Researcher: The target is a DUF3077 domain-containing protein from Burkholderiaceae.

Target sequence: MYNYPRYNITAQRTGRDTFLTAHAPSESPLSLAAEKTAQLNALLSVAVENAAGGTFCNLGEETQAHLLSLVAVLAHETLVLSELAAAMDAPQGEGGDG

Starting binder: MSLEEELEEAFKKVAKKLKEKGMEDSSDQSLKEYSEEISKEPAEYFKNPKKKEEARKNFIKKLIIFAKLLIEVVEELKKKQKKKKKK

Folding the sequences together gives this model.
């Protein structure tokens, strides 16, 4: 029996660990990092509207902590994906002028 | 104090620390302005196909710095929240 992704996500339980793996078919690491950055920008824009008395102006400390954790997750994913993009772009150094 | 104001204050502190380490990327931009500039970079990447390799390399570097900056900003805010709660 093998795991078939649902919504491009596979969830597995091994012992006490839970693994959540997201598949991004036909997307480069750089494209994913750019999407995470756009999501970060959208999230930060929501925080600005909260300060201006918008829909989120009365969020409690627990909700704000969850929003900060989401920002951190997106930033970590952006970092890892961007580093992968850099690694894929690195020159191999082969002098194969041919 | 609003979440936006706390984010901007922490951003200024972290950006100053990064400048001291020789990362000259940040100007006097706010976090919002910085985030918006970086989120628009994919459009610039496609506008100049002749500069695709250099633009891609620069964009990757900007994303790495932005991500590291945000990670530190969140860590700074979490420290402030722990102090408020008193153990």

Modeller: Every structure and outcome here comes from computed predictions, not from measurements of binding.

Researcher: The first candidate makes the binder mutation Phe66→Ile. How does it fare?

Modeller: It is far less likely to bind, by the model, so the starting design remains the baseline. Phe66, in helix 3, rests against target Thr37 and Leu40, and with isoleucine the binder cannot be placed reliably. A shorter, branched side chain probably cannot fill the space the ring occupies.

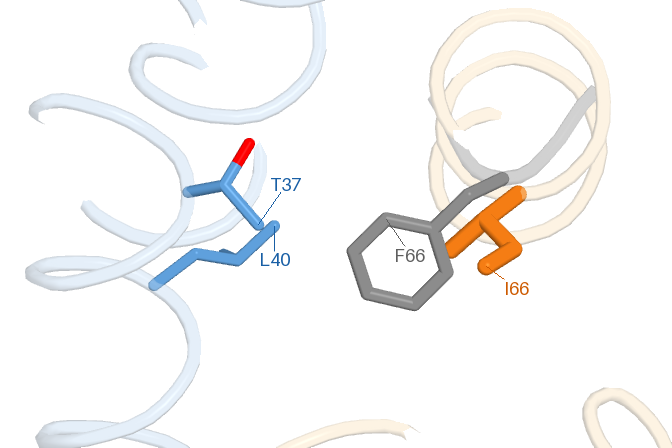
Phe66→Ile, with the old side chain in gray, the new one in orange, and target Thr37 and Leu40 in blue. Here and below, any dashes link polar atoms that lie close in one sampled model; the discussion ignores those that don't recur across predictions.

Researcher: What about Arg56→His + Ile60→Val, in the same helix?

Modeller: Predicted affinity is much lower. Arg56 forms a salt bridge with target Asp89 and touches Leu30, while binder Ile60 sits among target Leu30, Ser82, Ala85 and Ala86. The candidate has no dependable binding position. Histidine is shorter and mostly uncharged, and valine covers less surface, but their effects cannot be separated.

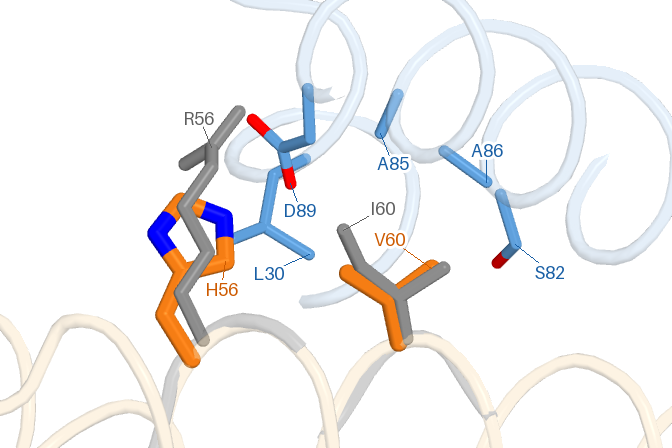
Arg56→His + Ile60→Val beside target Leu30, Ser82, Ala85, Ala86 and Asp89.

Researcher: And Leu63→Glu?

Modeller: That is predicted to be neutral, and the baseline stays. In helix 3, Leu63 leans on target Thr37. Glutamate instead meets target Ala33 and hydrogen-bonds to Thr37 and Ser82. Those hydroxyl partners may offset the cost of bringing a charge into the interface.

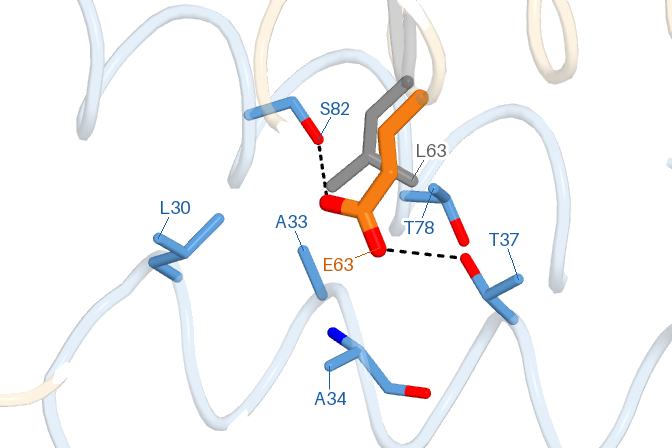
Leu63→Glu among target residues including Ala33, Thr37 and Ser82.

Researcher: What does Leu3→Phe do in helix 1?

Modeller: It ranks better and becomes the baseline. Leucine touches target Gln64 and Leu68, and phenylalanine keeps both while also reaching target Phe56. The broader ring plausibly covers this patch more fully, with an aromatic neighbour to lie against.

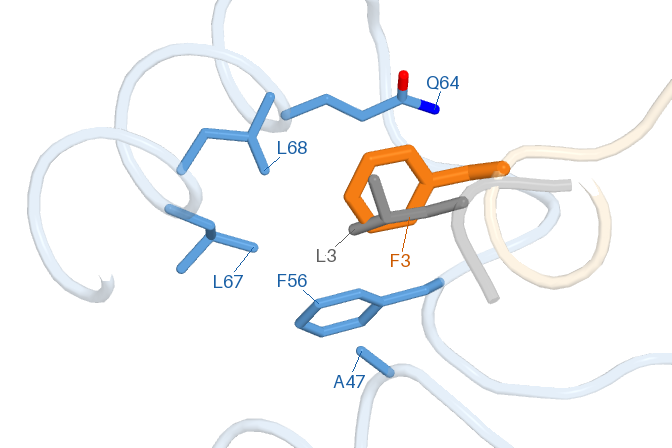
Leu3→Phe near target residues including Phe56, Gln64 and Leu68.

Researcher: With Phe3 in place, how does Phe66→Leu compare?

Modeller: This is expected to be a much weaker binder. Where the ring meets target Thr37 and Leu40 in the baseline, leucine leaves the whole binding arrangement uncertain. Together with the isoleucine result, that suggests hydrophobicity alone is insufficient here, and that the ring's size or flat shape matters.

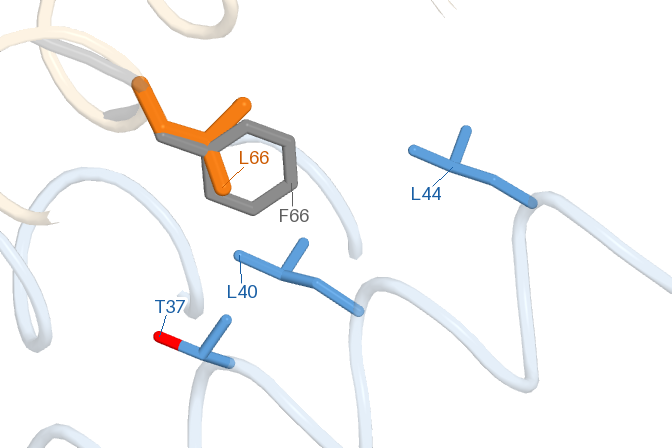
Phe66→Leu with target Thr37, Leu40 and Leu44.

Researcher: What happens with Ile64→His?

Modeller: It ranks far worse. Ile64, in helix 3, lies against target Leu79, Ser82 and Glu83, and histidine gives up Ser82. Binder Phe3 also loses target Gln64, and binder Phe59 loses target Ala34. A polar ring may fit poorly beside the target's leucine and disturb how the binder sits.

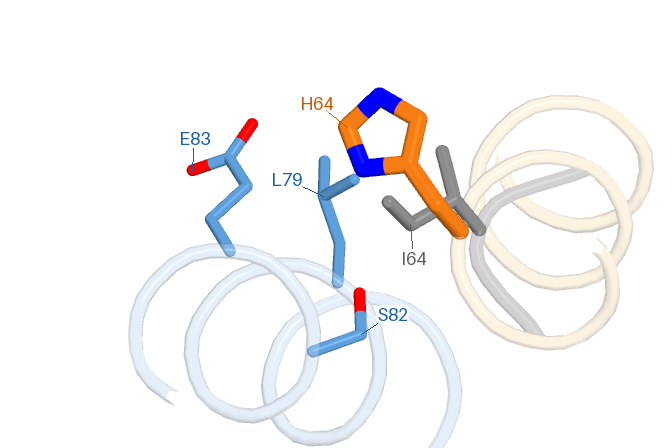
Ile64→His alongside target Leu79, Ser82 and Glu83.

Researcher: And Arg56→Gly on its own?

Modeller: The mutation is predicted to be strongly deleterious. Glycine makes no lasting contact, so both the salt bridge to target Asp89 and the packing against Leu30 disappear. A new salt bridge between binder Lys32 and target Glu49 does not compensate. Arginine's reach and charge probably matter, although glycine may also destabilize the helix.

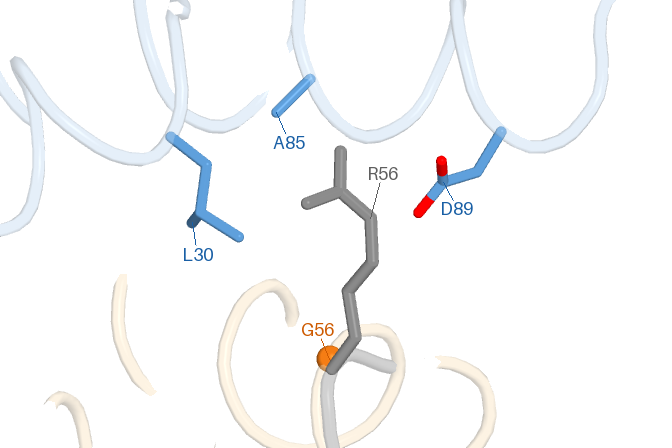
Arg56→Gly with target Leu30, Ala85 and Asp89.

Researcher: Back in helix 1, what about Glu4→Leu?

Modeller: Predicted affinity is about the same, so glutamate stays. It touches target Val48, and leucine extends that to Ala47 and Ala51. Meanwhile binder Phe66 loses target Leu40, and binder Leu70 loses target Leu44. The local gain may be cancelled by looser packing along helix 3.

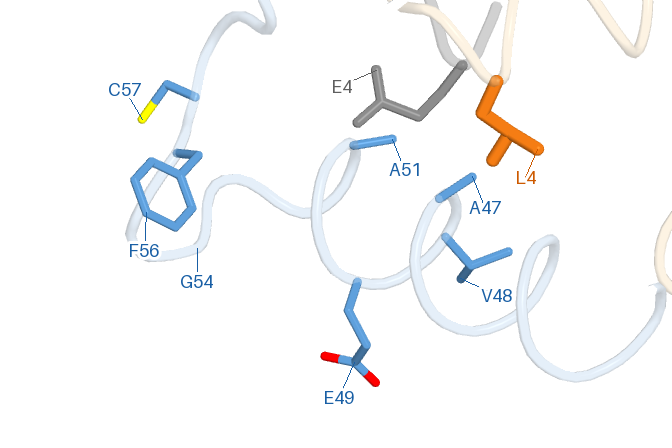
Glu4→Leu near target residues including Ala47, Val48 and Ala51.

Researcher: How does Glu4→Pro + Gln81→Met do?

Modeller: The candidate is expected to be a stronger binder, and both mutations join the baseline. Proline keeps target Val48 and adds Cys57. In helix 3, Gln81 only grazes target Glu61, Gln64 and Leu68, whereas methionine settles against Glu61 and Ala65. Binder Lys78 also picks up target Leu68. Proline is often tolerated at the start of a helix, and methionine offers a flexible nonpolar surface, but this candidate cannot show which is responsible.

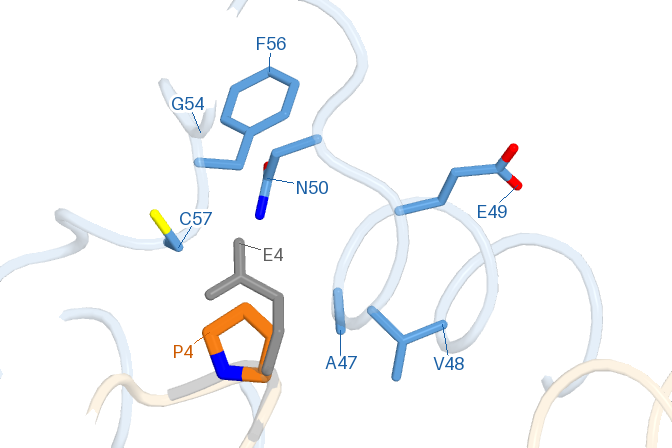
Glu4→Pro near target residues including Val48, Asn50 and Cys57.

Researcher: What about Glu8→Met + Ser39→Asn?

Modeller: By the model, that pair is much less likely to bind. Either residue at position 8, in helix 1, merely brushes target Val48. In helix 2, Ser39 contacts target Asn41, while asparagine moves to target Ala38 and hydrogen-bonds to its backbone. Binder Glu36 loses its backbone hydrogen bond to target Asn41, binder Ile38 loses target Thr37, and binder Pro4 trades target Val48 for Ala51. Helix 2 may be displaced, though neither mutation is tested alone.

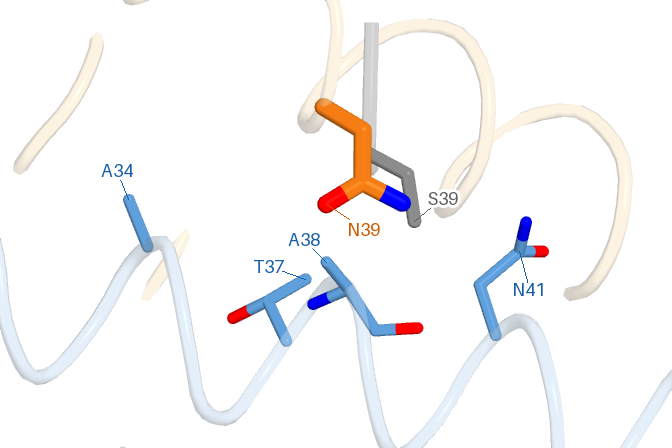
Ser39→Asn with target Ala34, Thr37, Ala38 and Asn41.

Researcher: Further along helix 2, what does Phe46→Tyr do?

Modeller: It ranks much worse. Neither ring holds a consistent contact with the target. Elsewhere, binder Ser35 and Glu36 lose hydrogen bonds to target Asn41, and binder Leu7 loses target Val48. Binder Phe11 gains target Leu44, and binder Leu70 gains target Val71 and Ala75. The contacts do not explain why an added hydroxyl has this effect.

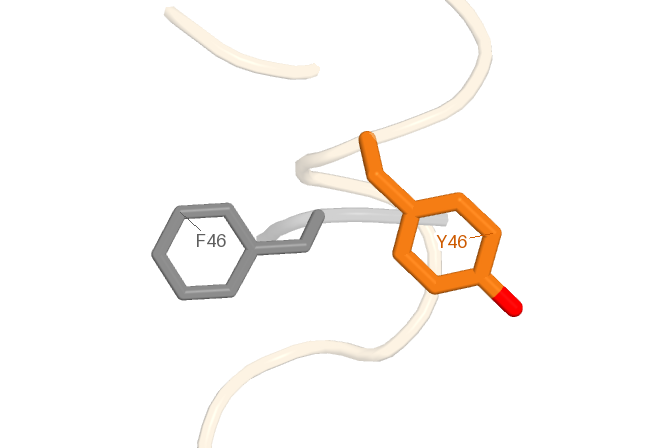
Phe46→Tyr, with the old binder laid onto the new pose and no target residue near enough to draw.

Researcher: And Leu31→Val + Ile60→Leu?

Modeller: Predicted affinity is far lower, and no reliable complex emerges. In the baseline, Leu31 of helix 2 meets target Leu44, and binder Ile60 meets target Leu30, Ala85 and Ala86. Both replacements remain hydrophobic, so side-chain shape may matter at one site or both.

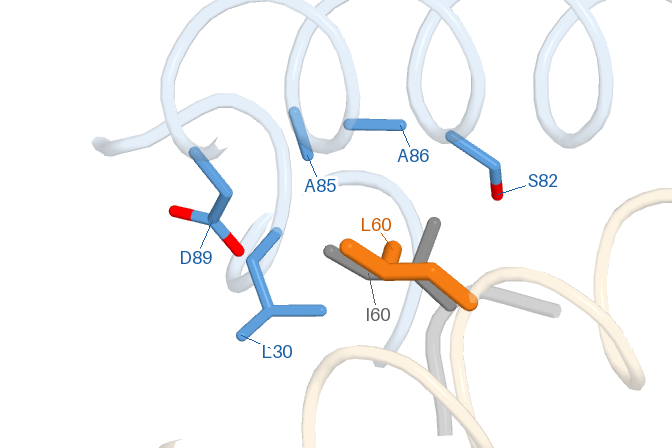
Ile60→Leu beside target Leu30, Ser82, Ala85, Ala86 and Asp89.

Researcher: What comes of Pro42→Val?

Modeller: It is predicted to be beneficial and is carried forward. Pro42, in helix 2, scarcely reaches target Ala34, while valine sits against Ala34 and Thr37. Binder Tyr45 now engages target Ser31, hydrogen-bonding to its side chain and backbone. Removing a proline may let this stretch settle closer to the target. That apparently outweighs the contacts lost between binder Leu7 and target Val48, and from binder Ser35 and Glu36 to target Asn41.

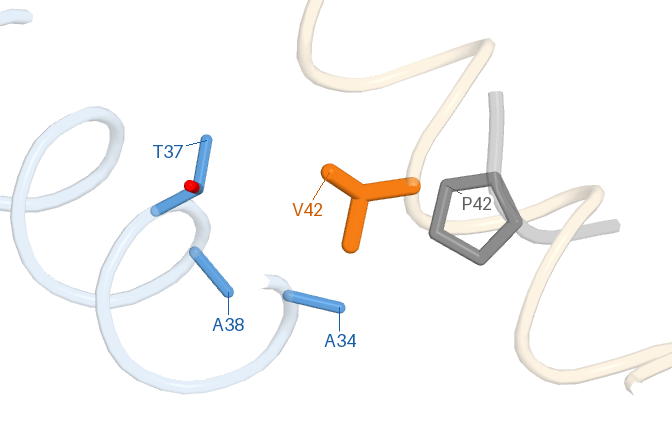
Pro42→Val with target Ala34, Thr37 and Ala38.

Researcher: How does Phe46→Tyr behave on this baseline?

Modeller: Here it ranks about level, and phenylalanine stays. Phe46 now lies against target Ala34 and Glu35, whereas tyrosine only skims those and Ala38. Binder Tyr45 also loses a hydrogen bond to target Ser31. The same mutation ranks much worse with Pro42 present, so its effect seems to depend on how helix 2 sits.

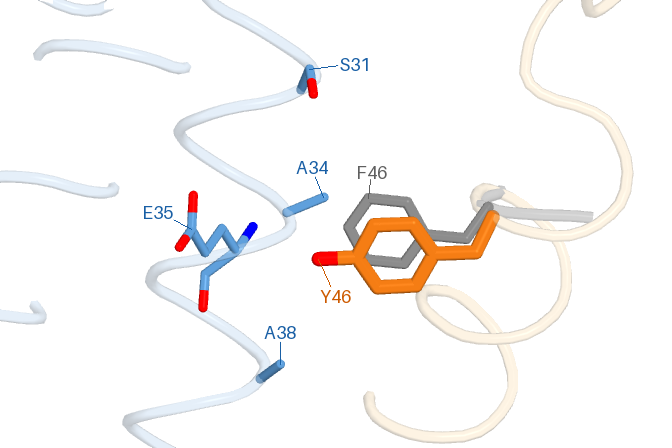
Phe46→Tyr beside target Ser31, Ala34, Glu35 and Ala38.

Researcher: What about Phe3→Leu, restoring the starting residue?

Modeller: Predicted affinity is essentially unchanged, and the baseline keeps Phe3. Leucine holds target Phe56 and Gln64 but lets go of Leu68, and binder Pro4 loses target Val48. Leucine reaches target Phe56 in this setting, which may be why the ring's earlier advantage no longer shows.

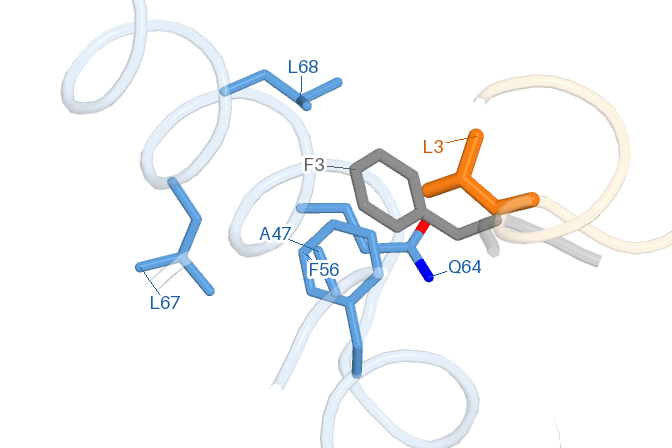
Phe3→Leu near target residues including Phe56, Gln64 and Leu68.

Researcher: And Leu31→Asp + Val42→Leu?

Modeller: A far weaker binder is expected, with no trustworthy placement on the target. In the baseline, Leu31 covers target Leu44 and Val48, and binder Val42 fits against target Ala34 and Thr37. Aspartate would put a charge on a nonpolar patch, and leucine could crowd valine's site. Either or both might be responsible.

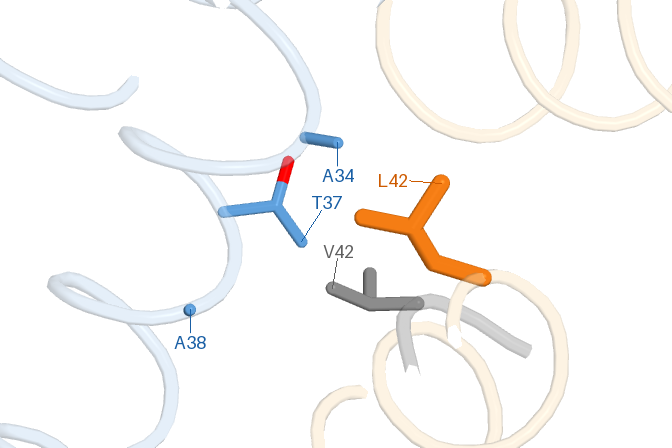
Val42→Leu, with the candidate laid onto the earlier design's pose beside target Ala34, Thr37 and Ala38.

Researcher: What does Ser27→Ala do?

Modeller: It is predicted to be neutral and is not kept. This binder loop position has no persistent contact with the target as either residue, so the hydroxyl probably contributes little to the interface.

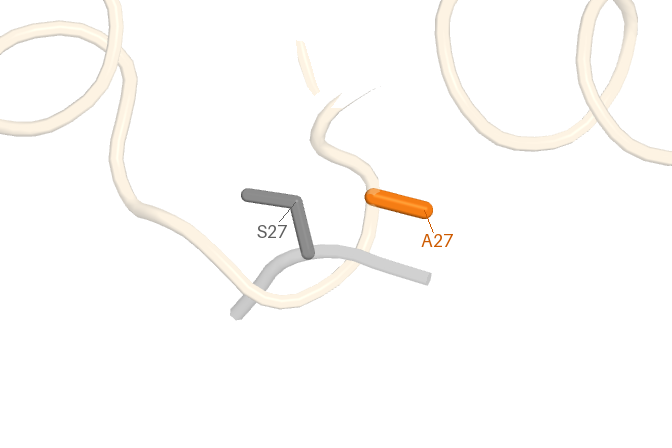
Ser27→Ala, with no target residue close enough to draw.

Researcher: How does Pro4→Glu compare?

Modeller: It ranks about the same, so proline remains. Proline touches target Val48, Asn50 and Cys57, while glutamate keeps only Val48, suggesting that the extra contacts add little. That hints at Met81 as the source of the earlier paired gain, but the baseline has since changed and Gln81→Met is never tested alone.

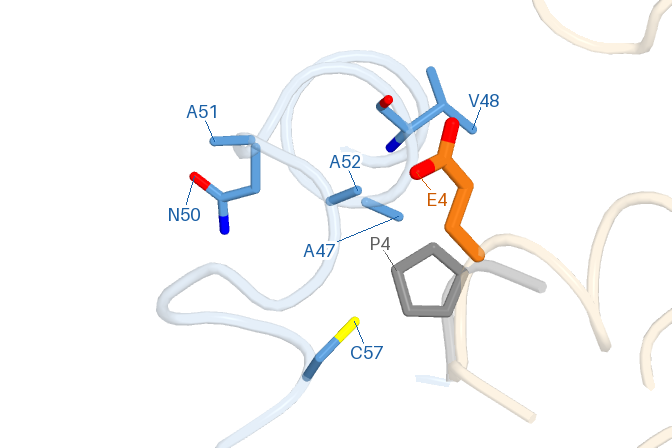
Pro4→Glu near target residues including Val48, Asn50 and Cys57.

Researcher: Which design is best overall?

Modeller: The one carrying Leu3→Phe + Glu4→Pro + Pro42→Val + Gln81→Met. It ranks far better than the start, and its interface is predicted with confidence.

Final binder: MSFPEELEEAFKKVAKKLKEKGMEDSSDQSLKEYSEEISKEVAEYFKNPKKKEEARKNFIKKLIIFAKLLIEVVEELKKKMKKKKKK

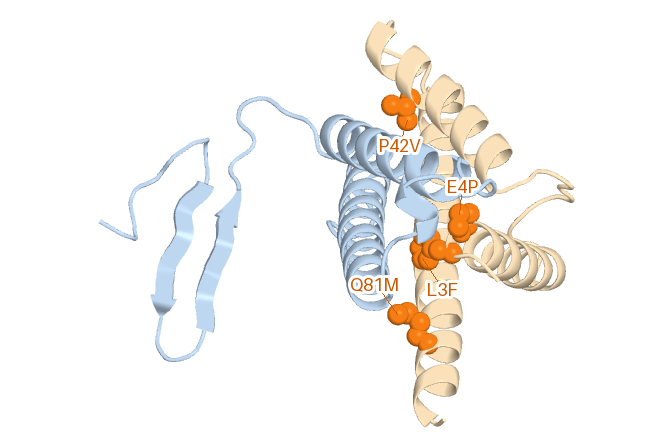
The whole final complex, with the target in pale blue, the binder in pale orange and the side chains that differ from the start as orange spheres.

Researcher: What does this target want from a binder?

Modeller: The predictions favor a largely hydrophobic face on helix 3. The clearest preferences are aromatic Phe66 against target Thr37, Leu40 and Leu44, nonpolar Ile64 against target Leu79 and Ser82, and long, positive Arg56 beside target Asp89. Binder Ile60, Ala67, Leu70, Ile71, Val74 and Leu77 continue that face, while position 63 tolerates a glutamate that finds hydrogen-bond partners.

On helix 2, they favor valine over proline at position 42, against target Ala34 and Thr37, with binder Tyr45 reaching target Ser31. The best design also keeps small, polar Ser35 and Ser39 hydrogen-bonded to target Asn41, and nonpolar Leu31 over target Leu44 and Val48, though no single mutation tests these. Near the binder's ends, phenylalanine or leucine at position 3 meets target Phe56, Met81 meets target Ala65, and position 4 is permissive.

The predictions argue against isoleucine or leucine at binder position 66, histidine at 64 and glycine at 56. They also suggest caution at 31, 39 and 60, where every paired change ranks far worse. Added contacts alone do not ensure higher predicted affinity, so each mutation needs judging against the baseline it joins.